# Substitutions in a minibinder against a Bacillaceae replication-relaxation family protein

The target is a replication-relaxation family protein from Bacillaceae.

Target sequence: LNSGAYHASVAKHMKGNKSSTQIHGSTMTIVKPDWIIELKGSKGIRDAIINIELDMGTEPIETLAQKVFKYALLAEKNRDKLHIMDIVIADNSFSNRTTLSNGIGRTENIVKRFNADSAVINRAKESGLKIIVRPLRHNVKAVYEALRKN

Starting binder sequence: MKKSEQKRLFKILLTSWYRFMKKALEKAGRSSRRARRRLRRFFKEILKEFEEDLKNGDNFDFEIV

Computed backbone of the complex, before any changes:
């Protein structure tokens, strides 16, 4: 697929997917996102990696906050790419059986937790990590905006 | 970006998202002809909303950080 600004190169799905980085010449696995989208940027545009965390509402929000530090480390060690941690709230657009309804309540709770924690916010800013938290219904637009601004 | 390039990028994302969602349904044991039709309709609606947003200017959702 080709947009003129980006090429889709890799899409991996579900459990077992891993993102790795090199630390002191060694490769280590830091995160296991649910899905990975890699886009090759055109001339003058950084490649982008989108690490998708599908949120069913069952994971403690503190666990999500701790993952920010892991994704930030990955971003810091690979600054030649735009790194996005994309938390997708599995709202009723995903499944009629979700307990998250339109996902707004869960979204607001996660955003409140992240914004209340200067360590999380500062680490993301320092590493260049972009964090997206949106219900599925609005998530693709948010990712699109981050890519457009890259 | 030109509007045509914006549409193409968004469609690339929708294609990746469709594959993700389809796999998620399969893993959950909920993939069926009806579920796939609903998923396609959902993505058509999302694309239509994006095209309307482009006609009305840049009014996209804000990301955190």
């Amino acid at each position: 697929l080709n947009s003129g600004a980006y090429h889709a190169s890799v899409a991996k799905h579900m459990k077992g997917n891993k993102s790795s980085t090199q630390i002191h010449g060694s490769t280590m696995t830091i995160v296991k996102p649910d899905w990975i989208i890699e886009l090759k940027g055109s001339k003058g545009i950084r490649d982008a990696i989108i690490n998708i965390e599908l949120d069913m509402g069952t994971e403690p929000i503190e666990t999500l906050a701790q993952k920010v530090f892991k994704y930030a480390l990955l971003a810091e060690k690979n600054r030649d790419k735009l790194h996005i941690m994309d938390i997708v709230i599995a709202d009723n657009s995903f499944s009629n059986r979700t307990t998250l309804s339109n996902g707004i309540g869960r979204t607001e709770n996660i955003v409140k937790r992240f914004n209340a924690d200067s360590a999380v916010i500062n680490r993301a800013k320092e590493s260049g990590l972009k964090i997206i938290v949106r219900p599925l219904r609005h998530n693709v637009k948010a990712v699109y905006e981050a890519l457009r601004k890259n | 970006m030109k509007k045509s390039e914006q549409k193409r990028l968004f469609k690339i994302l929708l294609t990746s998202w469709y594959r993700f969602m389809k796999k998620a349904l399969e893993k959950a044991g909920r993939s069926s002809r009806r579920a796939r039709r609903r998923l396609r309709r959902f993505f058509k609606e999302i694309l239509k909303e994006f095209e309307e947003d482009l006609k009305n200017g840049d009014n996209f959702d804000f990301e955190i950080v």

Every structure and binding outcome described here is a computational prediction, not a measurement.

## Gln6 to Glu, Glu45 to Gly

Binder Gln6, in the first helix, hydrogen-bonds to target Tyr144, while Glu45, in the second, grazes target Arg137. The variant ranks lower, so the starting sequence remains the working design. Glu6 keeps the hydrogen bond, but binder Glu49 loses its salt bridge to Arg137. Glycine may destabilize the second helix.

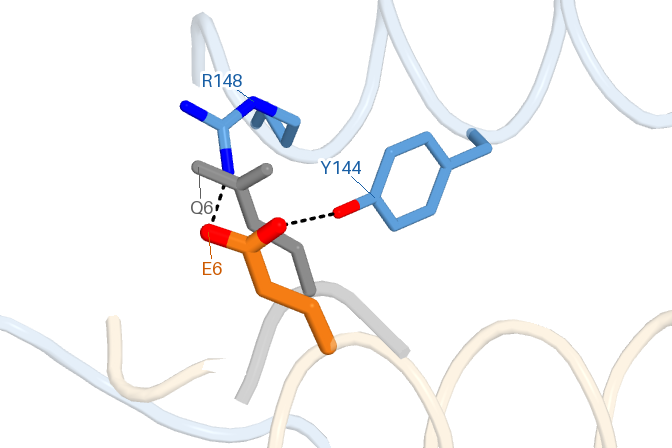
Gln6 to Glu beside target Tyr144 and Arg148, with the old side chain gray, the new one orange and target residues blue. These views use one predicted model apiece and draw its polar contacts as dashes; a bond that most other predictions lack is treated as absent in the text.

## Phe20 to Leu, Asp61 to Val

Phe20, in the binder's first helix, lies against target Asp34, Trp35, Ile52 and Leu54; loop residue Asp61 brushes target Arg134. The modelled interface deteriorates. Leu20 retains only Trp35 and Ile52, and Val61 makes no lasting contact. Leucine probably underfills this largely hydrophobic patch.

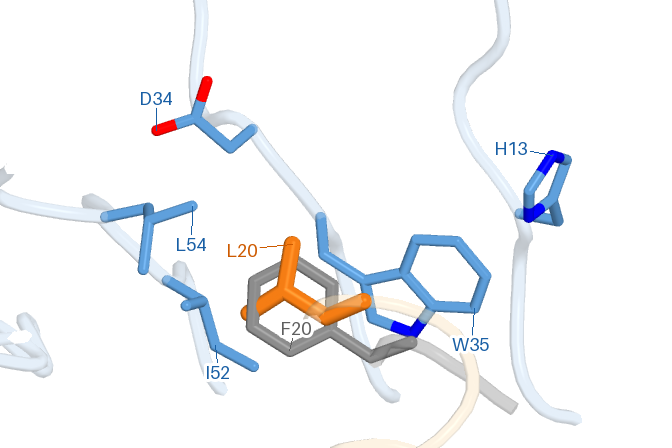
Phe20 to Leu with target Asp34, Trp35, Ile52 and Leu54.

## Arg30 to Leu, Phe62 to Leu

In the binder's loops, Arg30 sits against the like-charged target Arg97, and Phe62 makes a backbone hydrogen bond to target Arg134. This variant ranks higher and becomes the working design. Leu30 still meets Arg97, and Leu62 rests on target Ala142. Either relief of charge repulsion or the new nonpolar contact could be responsible.

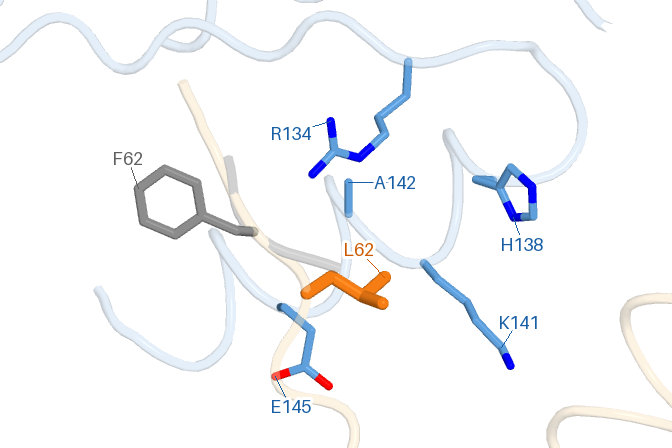
Phe62 to Leu with target Arg134, Lys141, Ala142 and Glu145.

## Trp17 to Ile, Phe42 to Leu

First-helix Trp17 contacts target Ile37, Ile52, Val140 and Val143 and hydrogen-bonds to Asn139; second-helix Phe42 meets target Ser93, Leu136 and Arg137. The modelled interface improves, and both substitutions are carried forward. Ile17 keeps Ile37, Ile52 and Val140, Leu42 keeps its predecessor's partners, and binder Ser16 gains a backbone hydrogen bond to target Trp35. Smaller side chains may let the helices settle more comfortably.

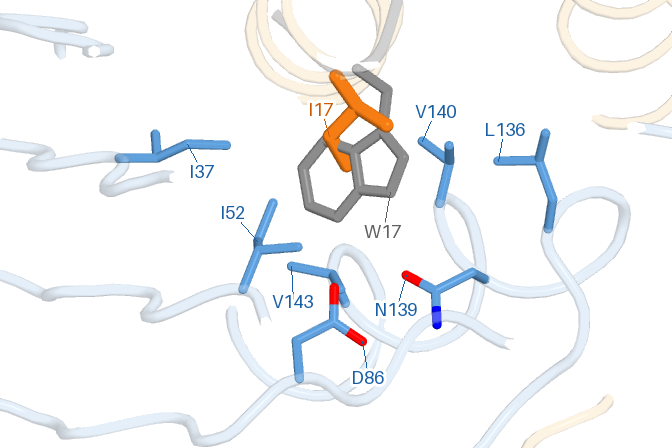
Trp17 to Ile among target Ile37, Ile52, Asn139, Val140 and Val143.

## Leu13 to Val, Met21 to Ala, Val65 to Ile

Along the binder's first helix, Leu13 touches target Val143, Tyr144 and Leu147, and Met21 touches target Leu54, Phe94 and Leu136. The terminal Val65 has no stable partner. The combination ranks higher and enters the working design. Val13 trades Leu147 for target Val140, Ala21 keeps Leu136, and Ile65 reaches target Ile131. A better-fitting helix face, an anchored tail or both may contribute.

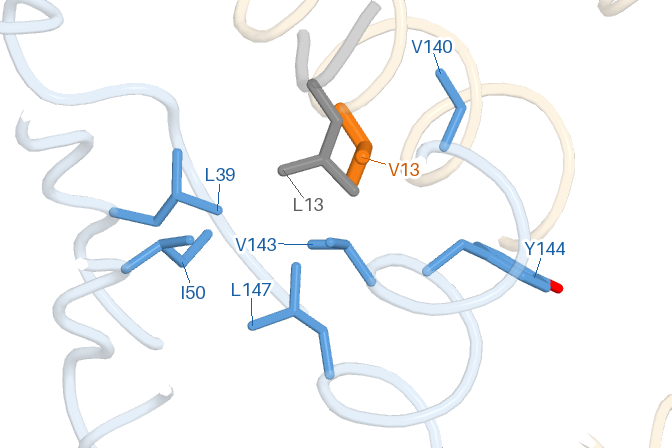
Leu13 to Val with target Val140, Val143, Tyr144 and Leu147.

## Phe60 to Gln, Leu62 to Tyr

In the binder's tail, Phe60 skims target Lys141 and Glu145. Leu62 contacts both, along with target Ala142, and makes a backbone hydrogen bond to target Arg134. The ranking hardly moves, and the working design stands. Gln60 stays peripheral, while Tyr62 keeps only Lys141 and Ala142, suggesting that the hydrogen bond is dispensable.

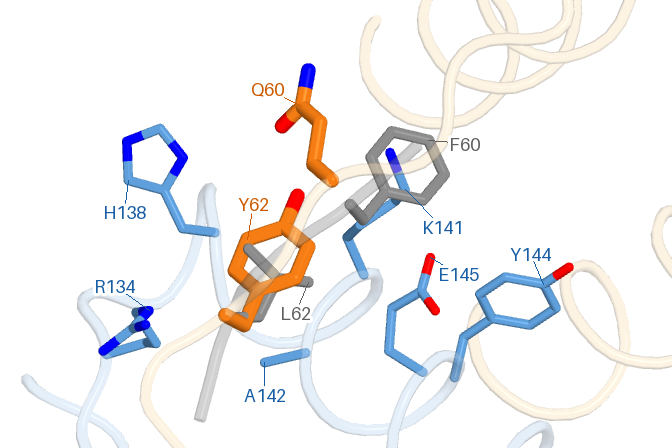
Leu62 to Tyr and Phe60 to Gln near target Lys141, Ala142 and Glu145.

## Gln6 to Arg, Leu62 to Ile

Binder Gln6 and Leu62 form hydrogen bonds with target Tyr144 and Arg134, respectively. The variant ranks level and is not adopted. Both bonds disappear, but Arg6 lies along target Tyr144 and Arg148, and Ile62 along target Ala142 and Glu145. Simple packing appears sufficient here.

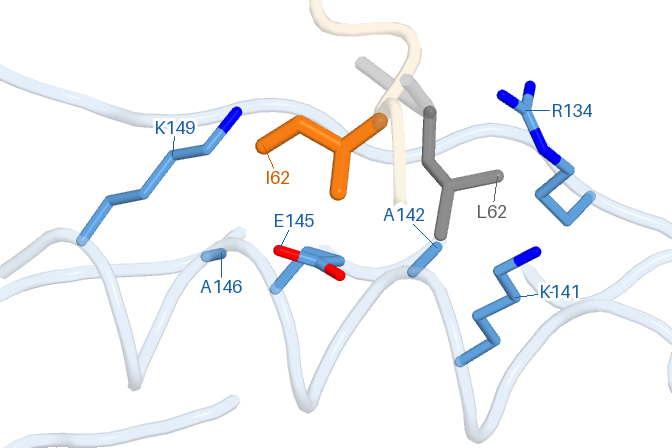
Leu62 to Ile with target Arg134, Ala142 and Glu145.

## Gln6 to Ile, Arg8 to Glu, Phe10 to Leu

Early in the binder's first helix, Gln6 bonds to target Tyr144, Arg8 grazes target Tyr6, and Phe10 spans target Val140, Lys141 and Tyr144. The modelled interface deteriorates sharply. Ile6 touches Tyr144 without a hydrogen bond, Glu8 has no lasting partner, and Leu10 retains only Val140. Losing the aromatic ring against the target helix is a plausible cause, though its effect is not isolated.

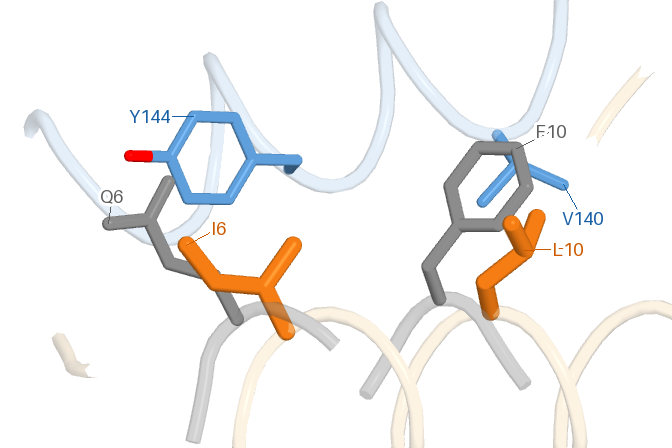
Phe10 to Leu and Gln6 to Ile beside target Val140 and Tyr144, with the old binder overlaid on the new pose.

## Lys2 to Glu, Arg19 to Ala

Binder Lys2 has no consistent target contact, and first-helix Arg19 only brushes target Trp35. With the ranking essentially unchanged, neither substitution is kept. Glu2 and Ala19 are equally marginal, which probably explains the tolerance, although binder Ile65 leaves target Ile131.

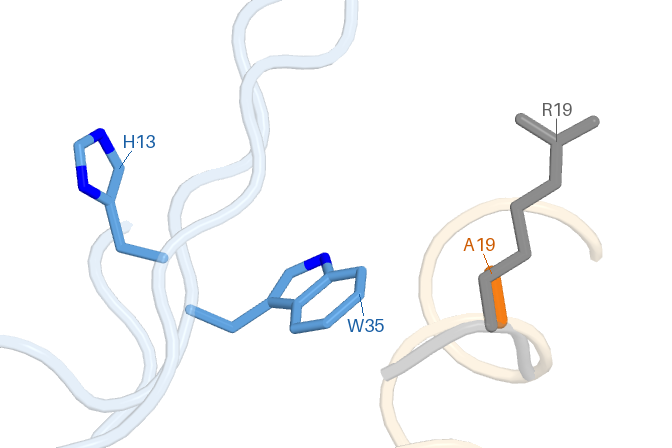
Arg19 to Ala near target His13 and Trp35.

## Glu5 to Met, Leu62 to Met

First-helix Glu5 touches target Ser3, and binder Leu62 covers target Lys141, Ala142 and Glu145. The modelled interface holds steady, as does the working design. Met5 disengages and Met62 keeps just Ala142, so the lost contacts seem to contribute little.

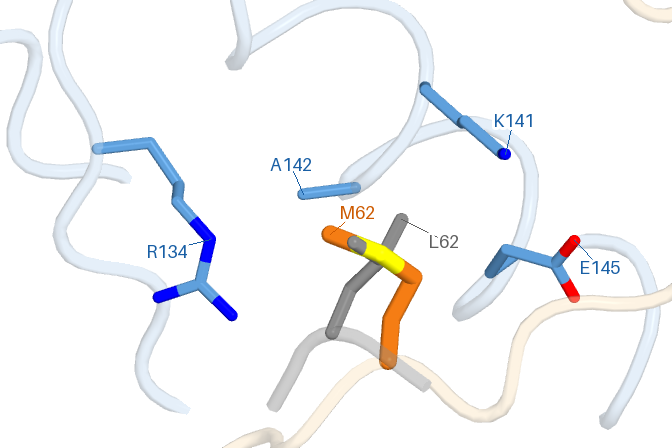
Leu62 to Met with target Arg134, Lys141, Ala142 and Glu145.

## Phe10 to Leu, Ile17 to Val, Lys23 to Leu

On the binder's first helix, Phe10 meets target Val140, Lys141 and Tyr144, Ile17 meets target Asn139, Val140 and Val143, and Lys23 meets target Trp35. The result ranks lower. Leu10 holds only Tyr144 and Val17 only Val140, while Leu23 preserves the Trp35 contact. Thinner coverage of the target helix is the likely cost.

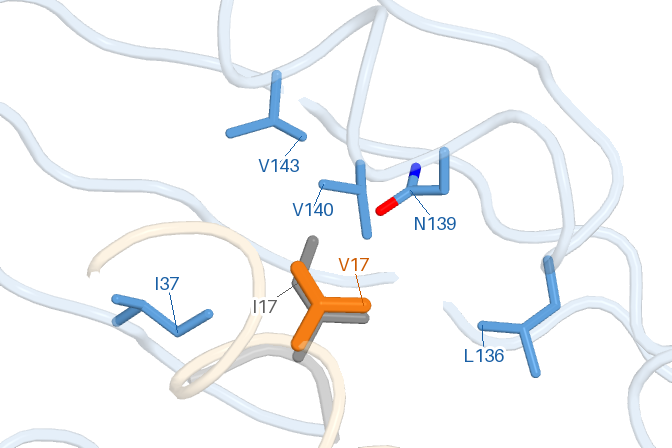
Ile17 to Val with target Asn139, Val140 and Val143.

## Phe10 to Val, Ile64 to Val

Binder Phe10 bridges target Val140, Lys141 and Tyr144, and tail residue Ile64 touches target Val111. With valine at both positions, the modelled interface deteriorates. Val10 reaches only Tyr144, whereas Val64 keeps Val111 and adds target Val133. This points to the loss of Phe10, a feature shared with the lower-ranking Leu10 variants.

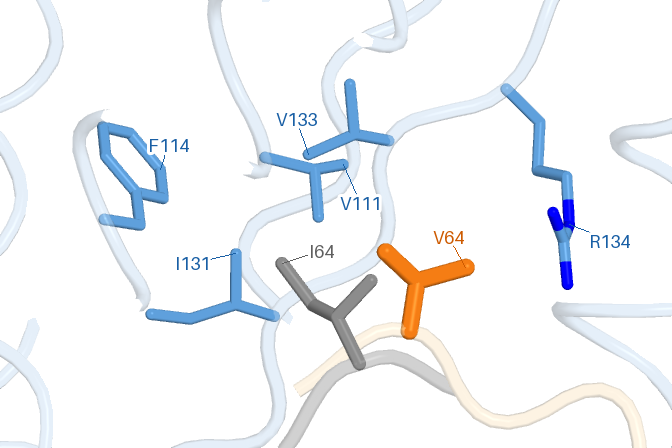
Ile64 to Val with target Val111, Phe114, Ile131 and Val133.

## Leu9 to Trp, Ala24 to Leu

Toward opposite ends of the binder's first helix, Leu9 nestles among target Tyr6, Tyr144, Leu147 and Arg148, and Ala24 faces target Phe94. This variant ranks far lower. Trp9 loses Arg148, Leu24 adds target Leu54, and binder Met1, Val13 and Ala21 lose target Arg148, Tyr144 and Leu136, respectively. Extra bulk at either site may prevent the helix from seating properly.

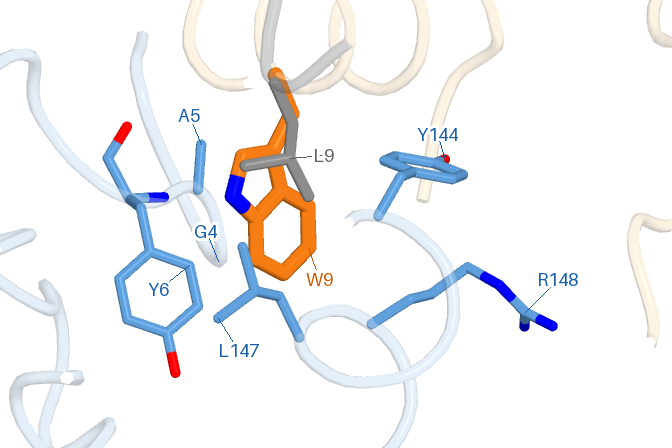
Leu9 to Trp among target Tyr6, Tyr144, Leu147 and Arg148.

## Arg19 to Leu, Leu62 to Arg

Binder Arg19 skims target Trp35, while Leu62 engages target Arg134, Lys141, Ala142 and Glu145. A comparable ranking leaves the working design in place. Leu19 now rests on Trp35, and Arg62 merely grazes target Lys149. The gain may offset the loss, or neither site may matter much.

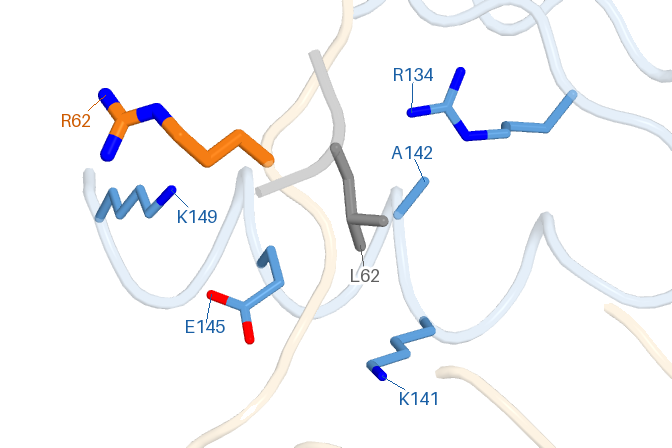
Leu62 to Arg with target Ala142, Glu145 and Lys149.

## Gln6 to Lys, Ala28 to Tyr, Leu62 to Ile

Binder Gln6 bonds to target Tyr144, first-helix Ala28 has no stable partner, and Leu62 lies on target Lys141, Ala142 and Glu145. The modelled interface neither improves nor deteriorates, and nothing is carried forward. Lys6 loses the bond, Ile62 keeps that packing, and Tyr28 reaches target Leu54 and Met56. Binder Lys27 also gains a salt bridge to target Asp34. The contacts do not explain why these additions bring no benefit.

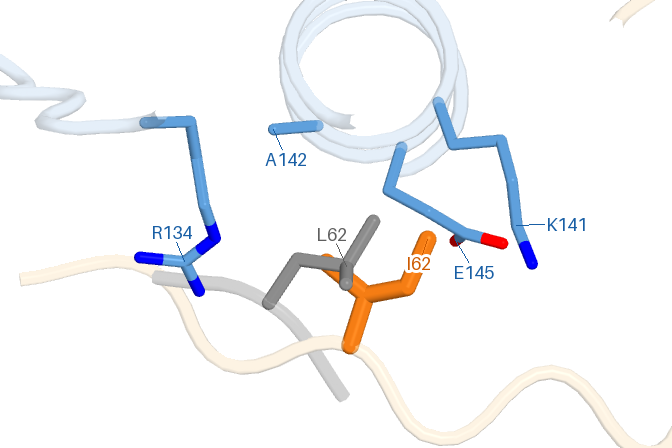
Leu62 to Ile beside target Arg134, Lys141, Ala142 and Glu145.

## Ser16 to Trp, Arg19 to Ser

Midway along the binder's first helix, Ser16 touches target Ile37 and Arg19 brushes target Trp35. The variant ranks about the same and is set aside. Trp16 adds target Ala8 and Ala11, Ser19 disengages, and binder Ile17 loses target Asn139 and Val143. The large ring seems to fit, perhaps by exchanging packing in one place for another.

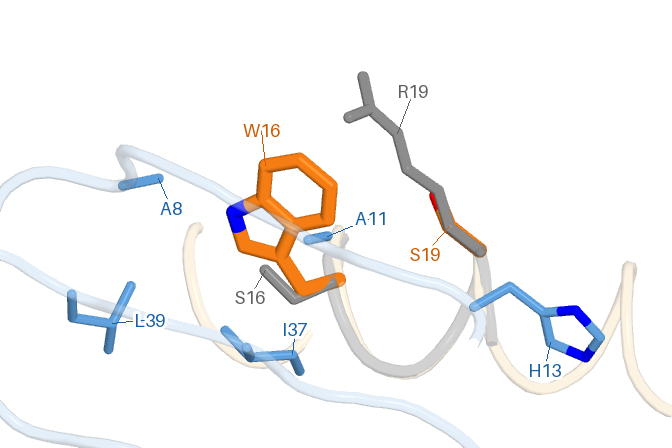
Ser16 to Trp and Arg19 to Ser near target Ala8, Ala11 and Ile37.

## Lys23 to Arg, Leu30 to Val

Binder Lys23 leans on target Trp35, and Leu30 on target Arg97. Little changes in the ranking, so the working design is retained. Arg23 keeps Trp35, while Val30 only skims target Ser95 and Arg97. Close packing at binder position 30 therefore seems unnecessary.

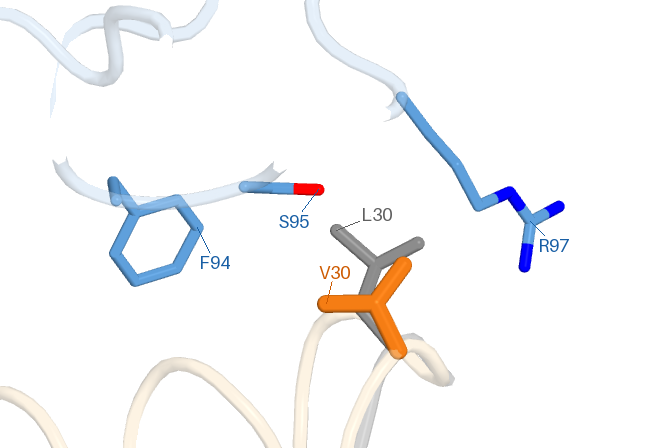
Leu30 to Val with target Phe94, Ser95 and Arg97.

## Leu9 to Ile, Lys27 to Tyr, Phe60 to Thr

Binder Leu9 contacts target Tyr6, Tyr144, Leu147 and Arg148; first-helix Lys27 grazes target Lys15, and Phe60 grazes target Lys141 and Glu145. The variant ranks on a par with the working design and does not replace it. Ile9 keeps Tyr6 and Tyr144, Thr60 remains peripheral, and Tyr27 lies against target Met14 and Lys15, hydrogen-bonding to the Met14 backbone. Gains at position 27 may balance losses around position 9.

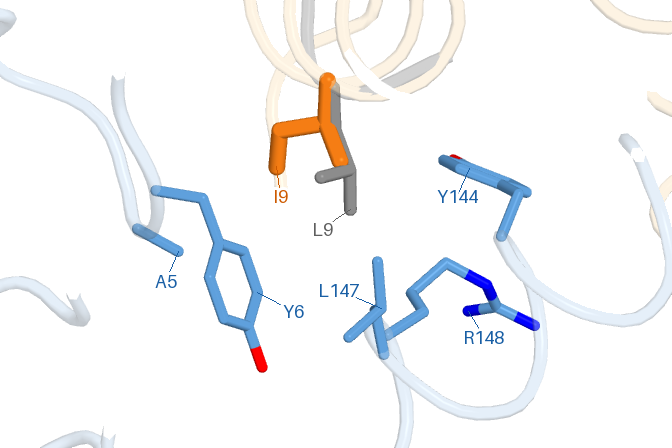
Leu9 to Ile among target Tyr6, Tyr144, Leu147 and Arg148.

## The final design and what the predictions favor

The best design ranks far higher than the start and has a confidently predicted interface. It carries Leu13 to Val, Trp17 to Ile, Met21 to Ala, Arg30 to Leu, Phe42 to Leu, Phe62 to Leu and Val65 to Ile.

Final binder sequence: MKKSEQKRLFKIVLTSIYRFAKKALEKAGLSSRRARRRLRRLFKEILKEFEEDLKNGDNFDLEII

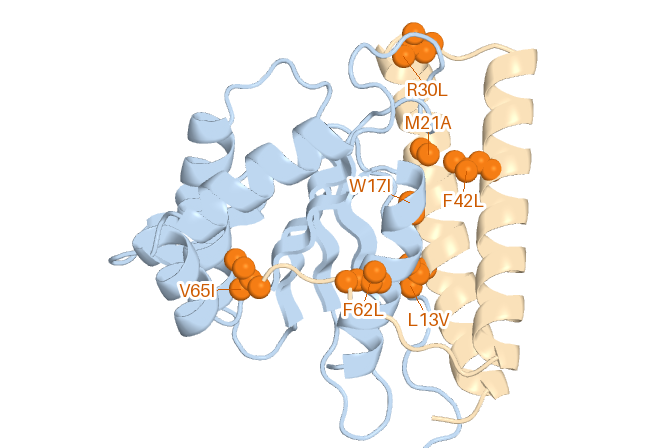
The final complex, with the target pale blue, the binder pale orange and side chains that differ from the start as orange spheres.

Because substitutions come in groups, preferences at single positions are inferences. The predictions favor a hydrophobic helix face laid across target Val140, Val143 and Tyr144 and extending to the strand residues Trp35, Ile52 and Leu54. On the binder, this means phenylalanine at 10 and 20, compact aliphatic side chains at 9, 13 and 17, and alanine at 21 and 24. Support comes from Leu42 against target Ser93 and Arg137, an uncharged residue at 30 beside target Arg97, and a hydrophobic tail reaching target Val111 and Ile131. Binder positions 19, 60 and 62 accept varied chemistry.

The predictions disfavor shrinking binder Phe10 or Phe20 and enlarging positions 9 and 24 together. More tentatively, they argue against a positive charge at 30 and against glycine within the second helix.